# An antibody Fv against a DNA-binding transcriptional regulator

The site on this target, a DNA-binding transcriptional regulator from Enterobacteriaceae, posed a problem of mixed chemistry. Its helices and loops placed tryptophans and aliphatic side chains among arginines, lysines and acidic residues. A binder had to cover the nonpolar surface without leaving charged groups cut off from both water and a partner.

Target sequence: MTGGDLTAASVTAELWGKFLIALFECWVRADISRISIELFDATLQKWCGSENPQPRRGCQACDWHRLCPHAREETPDNVLCAGYQAFYSYSAPHMRVMRDLIKQHRSPMELMTMLR

Starting Fv: VH: EVQLVESGGGLVQPGGSLRLSCAASGFTFSNYYMNWVRQAPGKGLEWVGQILDKLNNYTTHYAESVKGRFTISRDDSKNSLYLQMNSLKTEDTAVYYCARDGQVLQELKYWGQGTTVTVSS VL: DIVMTQTPLSLSVTPGQPASISCKSSQSLLLNKGVSYVNWVLQKPGQSPQRLIYENSNRDSGVPDRFSGSGSGTDFTLKISRVEAEDVGVYYCMQWLSNPTFGQGTKLEIK

Predicted structure:
Amino acid sequence: MTGGDLTAASVTAELWGKFLIALFECWVRADISRISIELFDATLQKWCGSENPQPRRGCQACDWHRLCPHAREETPDNVLCAGYQAFYSYSAPHMRVMRDLIKQHRSPMELMTMLR
Amino acid sequence: EVQLVESGGGLVQPGGSLRLSCAASGFTFSNYYMNWVRQAPGKGLEWVGQILDKLNNYTTHYAESVKGRFTISRDDSKNSLYLQMNSLKTEDTAVYYCARDGQVLQELKYWGQGTTVTVSS
Amino acid sequence: DIVMTQTPLSLSVTPGQPASISCKSSQSLLLNKGVSYVNWVLQKPGQSPQRLIYENSNRDSGVPDRFSGSGSGTDFTLKISRVEAEDVGVYYCMQWLSNPTFGQGTKLEIK
Repeated sequence: MTGGDLTAASVTAELWGKFLIALFECWVRADISRISIELFDATLQKWCGSENPQPRRGCQACDWHRLCPHAREETPDNVLCAGYQAFYSYSAPHMRVMRDLIKQHRSPMELMTMLR
Repeated sequence: EVQLVESGGGLVQPGGSLRLSCAASGFTFSNYYMNWVRQAPGKGLEWVGQILDKLNNYTTHYAESVKGRFTISRDDSKNSLYLQMNSLKTEDTAVYYCARDGQVLQELKYWGQGTTVTVSS
Repeated sequence: DIVMTQTPLSLSVTPGQPASISCKSSQSLLLNKGVSYVNWVLQKPGQSPQRLIYENSNRDSGVPDRFSGSGSGTDFTLKISRVEAEDVGVYYCMQWLSNPTFGQGTKLEIK
């Protein structure tokens, strides 16, 4: 029998990542600039270089510290880190395209057309 | 342990053609933009062009100096980047580097050792 | 294309002394008032280029803290607080706001 607490603990981070990726897939294909989702907007802003604060020392080894809001705080490890990391990894190619479009003074909404 | 290894350089006459290769390892090649940068003898660095990833339908961009003569391609199943150079001119003589951007930082972070192309009679 | 203009093109420095290299772009390299899209690259003799500074002011891993980048808009500076013998080579600024372009290079030599 799947253990509820053990399954829930490991599944919590995994399900969080899968949820974020599924939500992002819907958003990136149809809703860029039409629906504001704070995590996605903030992630794109970080890809565009909106802020360059120093990460806390425990986060310097994380490939995603630039994108993560917790990397700037003196807080304990987030139990959802693995989920966020899965999202940052999955969304990186899409965010890169949107950042590059913005750099050219073009709308990130053009990505929706490219994904058709 | 990102590694980029260029090959295919050599001596070629003006008007000729040459194809360069770059073998990539140590990362998921298909997820990254790839670039060619060259350096003429005794001169500075010049970006040649880039090819985007599968998400971007492998779109290419080129420096004006090579547009119409050079073609960048990639084969993600072979982790390989290519530069087809046609209608070569003596000013195309250079060391050619392949280069990859960083994870979040979209700047030329990783460079190969380069391969030398000499266009001369 | 965005033109990157470096000064000086050559620099001879006594060991232990500071060095400063200027880079000027033909248009602003800022996006959304955040970070300037300029990098500094060093090519040591006989070696491939290596990135030193990304996004104007961030040192890459392993780069000594005597290297610093600063500036905004169109004017950027790389400073070396105390030049060492291992710092010899050619320094390039580059922009990545659009199709990448490099400055002409600044050759740093030890006197």

All structures and outcomes described here were computed, and none was tested by experiment. Residues are numbered sequentially along each chain, not by an antibody scheme. Binder residues carry VH or VL, and those without a chain label belong to the target.

In the starting model, VH Y33 lay against R96 and hydrogen-bonded to D100, while VH L55 covered P93, H94 and L115. VH V104 sat among W47, W64, R66 and L67. The light chain met C48, G49, I102 and K103, and VL E55 formed a salt bridge with R66. Each mutant was compared with the reference, meaning the best design up to that point.

## The CDR loops facing K103 and R66

For predicted binding to the target, VL W96D in CDR-L3 was beneficial. Tryptophan and aspartate both used their backbone to hydrogen-bond to K103, so the direct contact did not explain the gain. A carboxylate may simply have suited the neighborhood of this lysine better than a bulky indole.

Elsewhere, VL Y54 gained packing and a hydrogen bond with R66. VH V104 lost its packing against R66, VL L31 left C48, and VL V35 lost its backbone hydrogen bond with G49. This mutant became the reference.

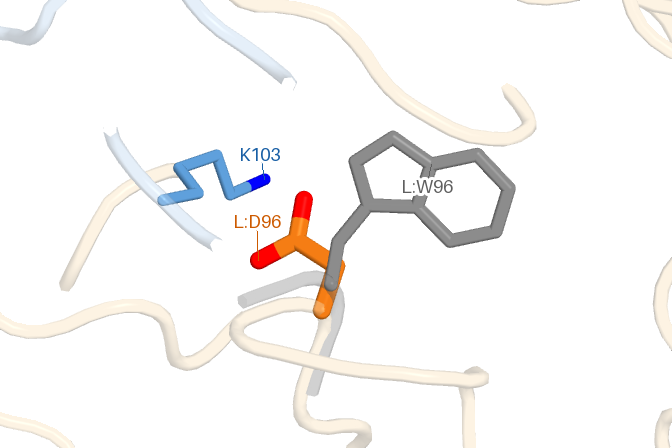
VL W96D beside target K103, with the old side chain in gray, the new one in orange and the target residue in blue. Here and below, any dashes link polar atoms that lie close in one sampled model; the text counts only contacts that most of the models share.

In terms of modelled binding, VH L105I in CDR-H3 was neither a gain nor a loss. Leucine had only grazed W47 and R99 in the reference, whereas isoleucine rested against R66. Moving the branch point changed the residue's neighbors but left it just as large and nonpolar. The mutation was not kept.

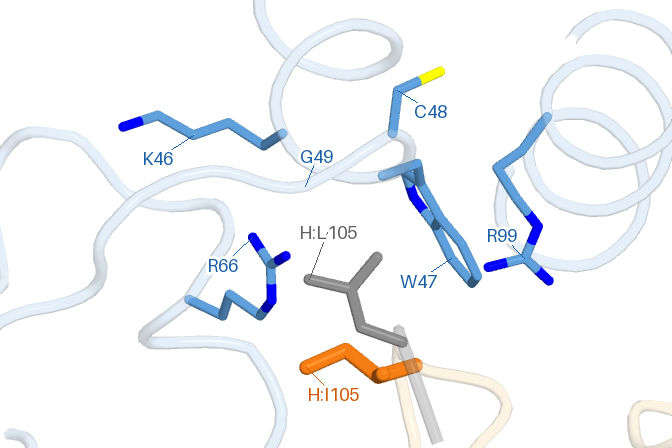
VH L105I with target residues K46 through G49, R66 and R99.

Per the model, binding moved downward after VL Y37R in CDR-L1. The tyrosine had hydrogen-bonded to the C48 backbone and lain against K103. No reliable pose emerged for the arginine mutant, so the explanation remained tentative: it removed an aromatic packing surface and probably brought a positive charge close to the lysine. Tyrosine stayed.

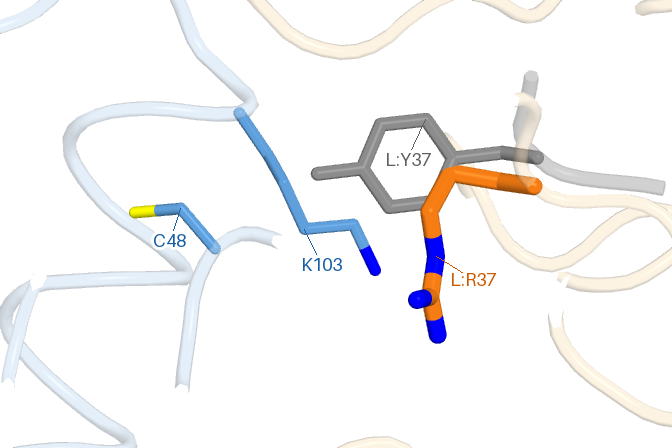
VL Y37R with target C48 and K103.

Mutant VH Q106G, in CDR-H3, showed enhanced binding in the prediction. Neither residue held a consistent contact with the target, which suggested an indirect effect. Glycine permits backbone angles that other residues disfavor, and it may have let the loop settle differently.

In keeping with that idea, VH D101 gained packing and a salt bridge with R96, and VH Q103 came against W47. The backbone hydrogen bond from VH N31 to R96 disappeared, as did the contacts of VL Y54 with R66. The glycine was carried forward.

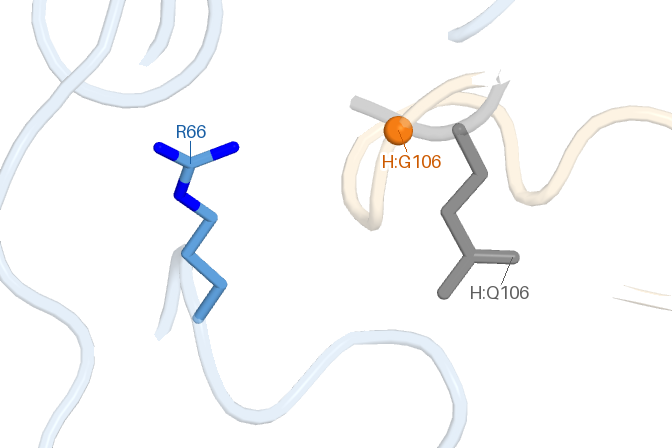
VH Q106G with target R66.

## CDR-H2 beside P93

The VH D53I change was neutral for computed binding. Aspartate had made only glancing contact with P93, while isoleucine packed against it, a reasonable pairing of nonpolar groups. A salt bridge also appeared between VH E107 and R99. These added contacts brought no net benefit, and the reference stood.

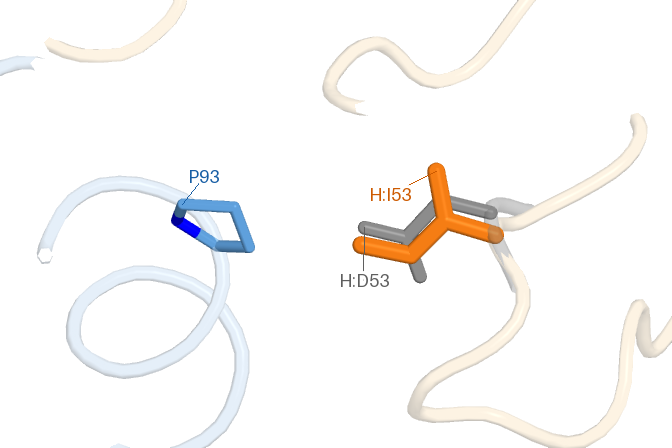
VH D53I with target P93.

## The light-chain side of the interface

As far as predicted binding went, VL L97Q in CDR-L3 was neutral. Both side chains merely brushed K103, perhaps too lightly for the difference in polarity to matter. VH E107 again paired with R99, and the VL D60 backbone gained a hydrogen bond to Q54. Leucine was retained.

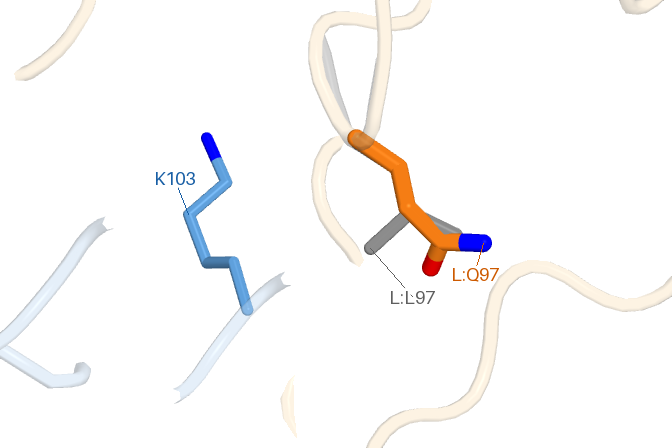
VL L97Q with target K103.

For modelled binding, VL R59K in CDR-L2 was inconsequential. The arginine's backbone had hydrogen-bonded to Q54, whereas the lysine scarcely reached that residue. The charge was conserved, and the lost bond apparently contributed little. The reference did not change.

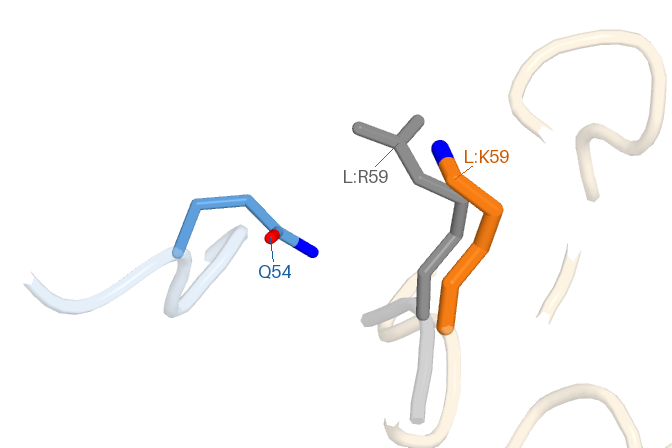
VL R59K with target Q54.

In terms of predicted binding, VL L31W in CDR-L1 was neither an advance nor a step backward. Leucine had packed against I102 and K103, and tryptophan kept both contacts while extending to H105. However, VL Y37 lost its hydrogen bond to the C48 backbone, a cost that may have offset the wider coverage. The mutation was set aside.

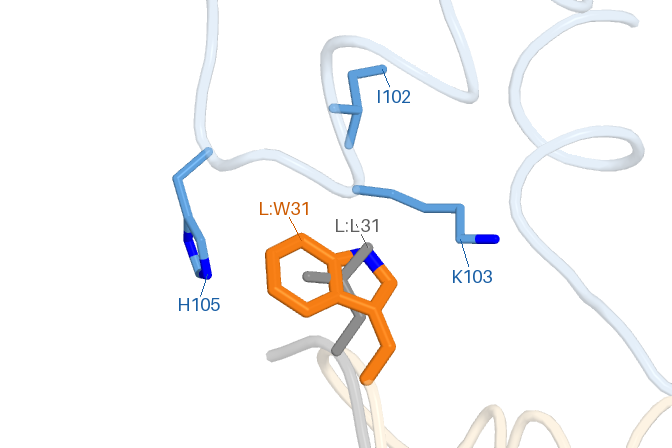
VL L31W with target I102, K103 and H105.

Per the model, binding moved neither up nor down after VL S61N in CDR-L2. Serine had skimmed Q54 and Q60, and asparagine lay just as loosely by Q60 and A61. Exchanging small polar residues at this edge of the interface seemed to matter little, and serine remained.

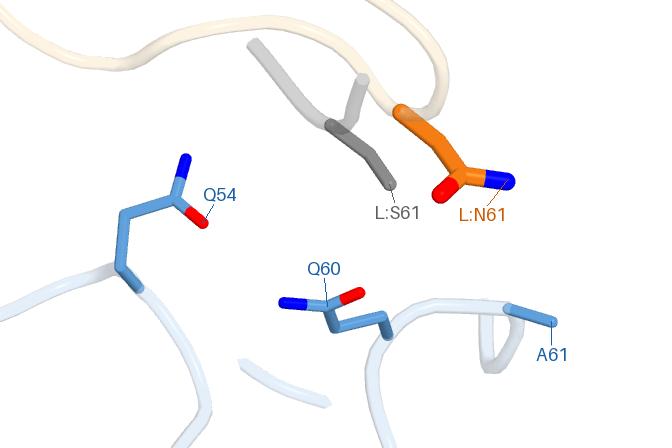
VL S61N with target Q54, Q60 and A61.

Mutant VL L31F preserved the computed binding. Phenylalanine held the leucine's contacts with I102 and K103 and added C48, while VH Q103 gained packing against W64. As with tryptophan, the hydrogen bond from VL Y37 to C48 was lost. Both aromatic rings thus appeared to gain surface at a neighbor's expense, and the reference kept its leucine.

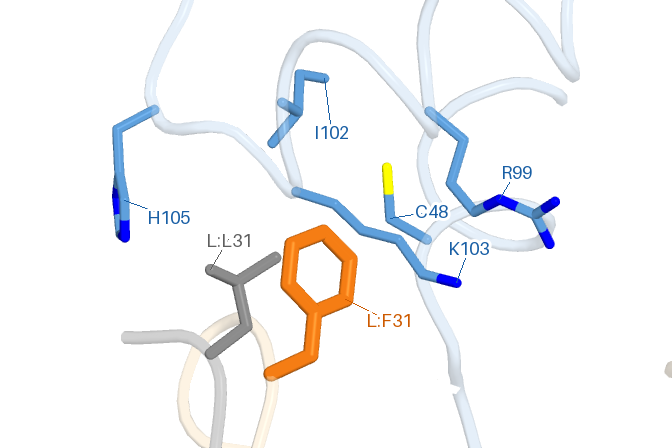
VL L31F with target C48, R99, I102, K103 and H105.

## CDR-H3 and CDR-L1 around W47, C48 and R99

The VH L105T change helped predicted binding. In the current reference the leucine leaned on R66, whereas threonine made only faint contact with R66 and R99. The new interactions came from other residues: the backbones of VH Q103 and VH V104 both hydrogen-bonded to R99, and VH Y33 packed against D100. VH V104 gave up a backbone hydrogen bond to R66.

Isoleucine, also beta-branched, had been neutral here in an earlier background. Threonine's smaller size or polarity was therefore a likelier cause than branching, possibly by letting the loop backbone approach R99. This mutant became the reference.

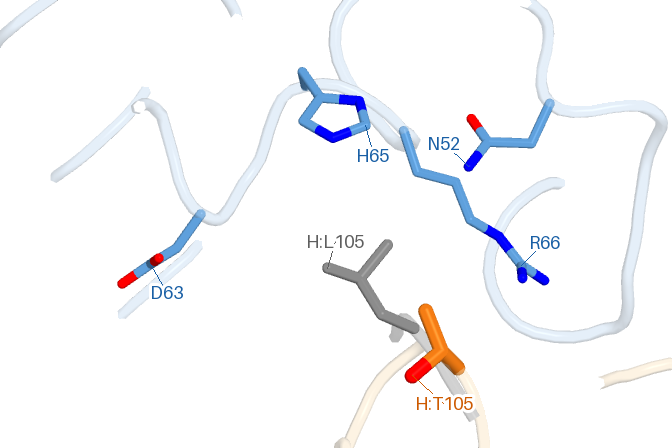
VH L105T with target N52, D63, H65 and R66.

As far as modelled binding went, VL K33N in CDR-L1 was neutral. Lysine had no lasting contact with the target, while asparagine hydrogen-bonded to the C48 backbone. VH Q103 also gained packing against W64. A new hydrogen bond often only replaces one made with water, which may have been the case here. The mutation was not adopted.

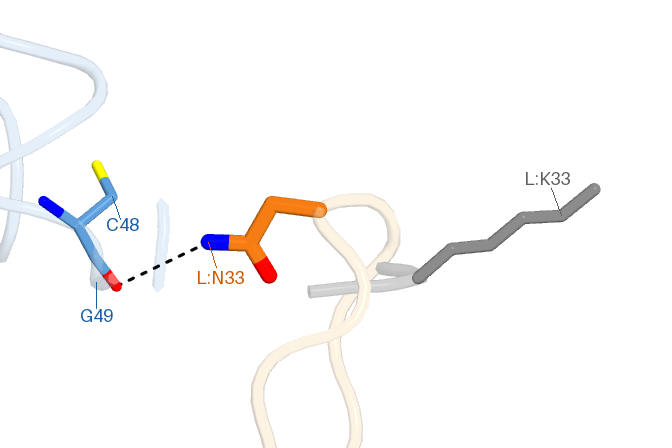
VL K33N with target C48 and G49.

For predicted binding, VH Q103V in CDR-H3 was harmful. Glutamine had lain against W47 and hydrogen-bonded through its backbone to R99. Valine instead contacted D63 and W64, and VH Y33 lost its packing against D100. The short, branched side chain probably lacked the reach for W47 and shifted the loop, which would explain how a side-chain mutation removed a backbone bond. Glutamine stayed.

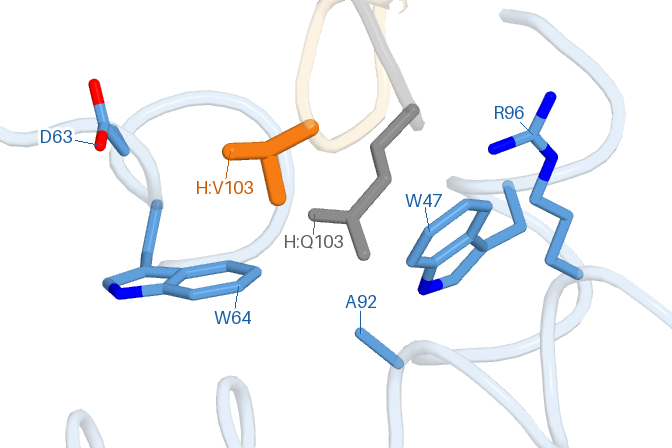
VH Q103V with target W47, D63, W64, A92 and R96.

## CDR-H2 beside V97

In terms of computed binding, VH N56P was an improvement over the reference. Asparagine had only grazed V97 and M114, whereas proline packed against V97. Its nonpolar ring plausibly matched the valine better than an amide, and its restricted backbone may have steadied the loop next to VH L55. Across the interface, VL N58 gained packing against N52. The proline was kept.

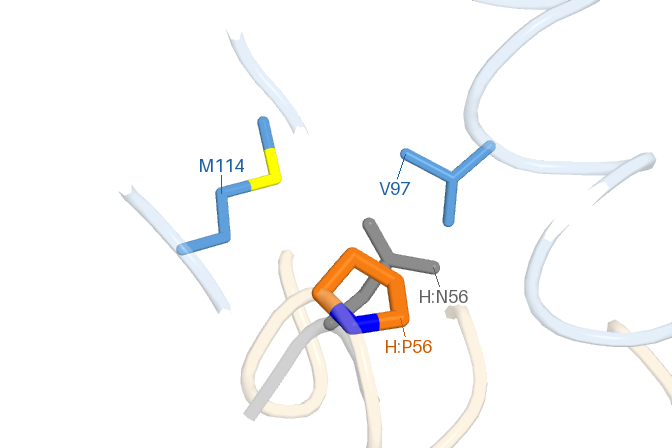
VH N56P with target V97 and M114.

## The interface as a whole

The best design combined VH N56P+L105T+Q106G with VL W96D. It ranked far above the start in predicted binding, and its interface was modelled with confidence.

Final Fv: VH: EVQLVESGGGLVQPGGSLRLSCAASGFTFSNYYMNWVRQAPGKGLEWVGQILDKLPNYTTHYAESVKGRFTISRDDSKNSLYLQMNSLKTEDTAVYYCARDGQVTGELKYWGQGTTVTVSS VL: DIVMTQTPLSLSVTPGQPASISCKSSQSLLLNKGVSYVNWVLQKPGQSPQRLIYENSNRDSGVPDRFSGSGSGTDFTLKISRVEAEDVGVYYCMQDLSNPTFGQGTKLEIK

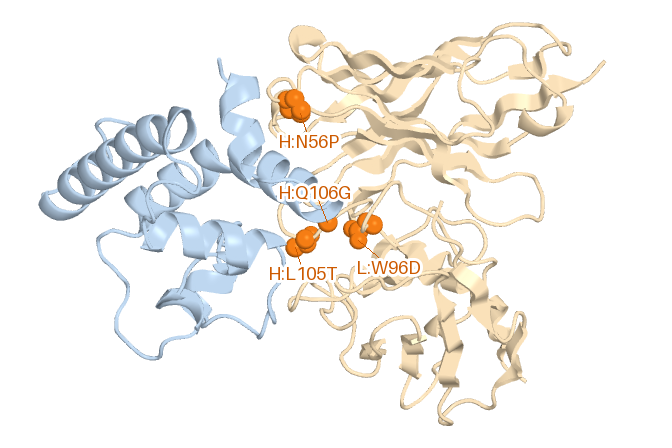
The final complex, with the target in pale blue, the binder in pale orange and the side chains that differ from the start as orange spheres.

The predictions favored nonpolar side chains on three patches: VH L55 and VH P56 around P93 and V97, VH V104 among W47, W64 and L67, and VL L31 on I102 and K103. Tyrosines at VH 33 and VL 37 combined packing with hydrogen bonds. Acidic residues complemented the target's positive charges, with VH D101 and VH E107 on R96, VL E55 on R66 and VL D96 near K103. Several of these positions were never varied, so their roles rested on modelled contacts alone.

In CDR-H3, the predictions favored glutamine at VH 103, a small polar threonine at VH 105 and glycine at VH 106, in a loop that offered its backbone to R99. Larger aromatics at VL 31 and mutations at lightly engaged edge positions in the light chain brought no predicted gain. The changes to avoid were a positively charged arginine in place of VL Y37 and a short, branched valine in place of VH Q103.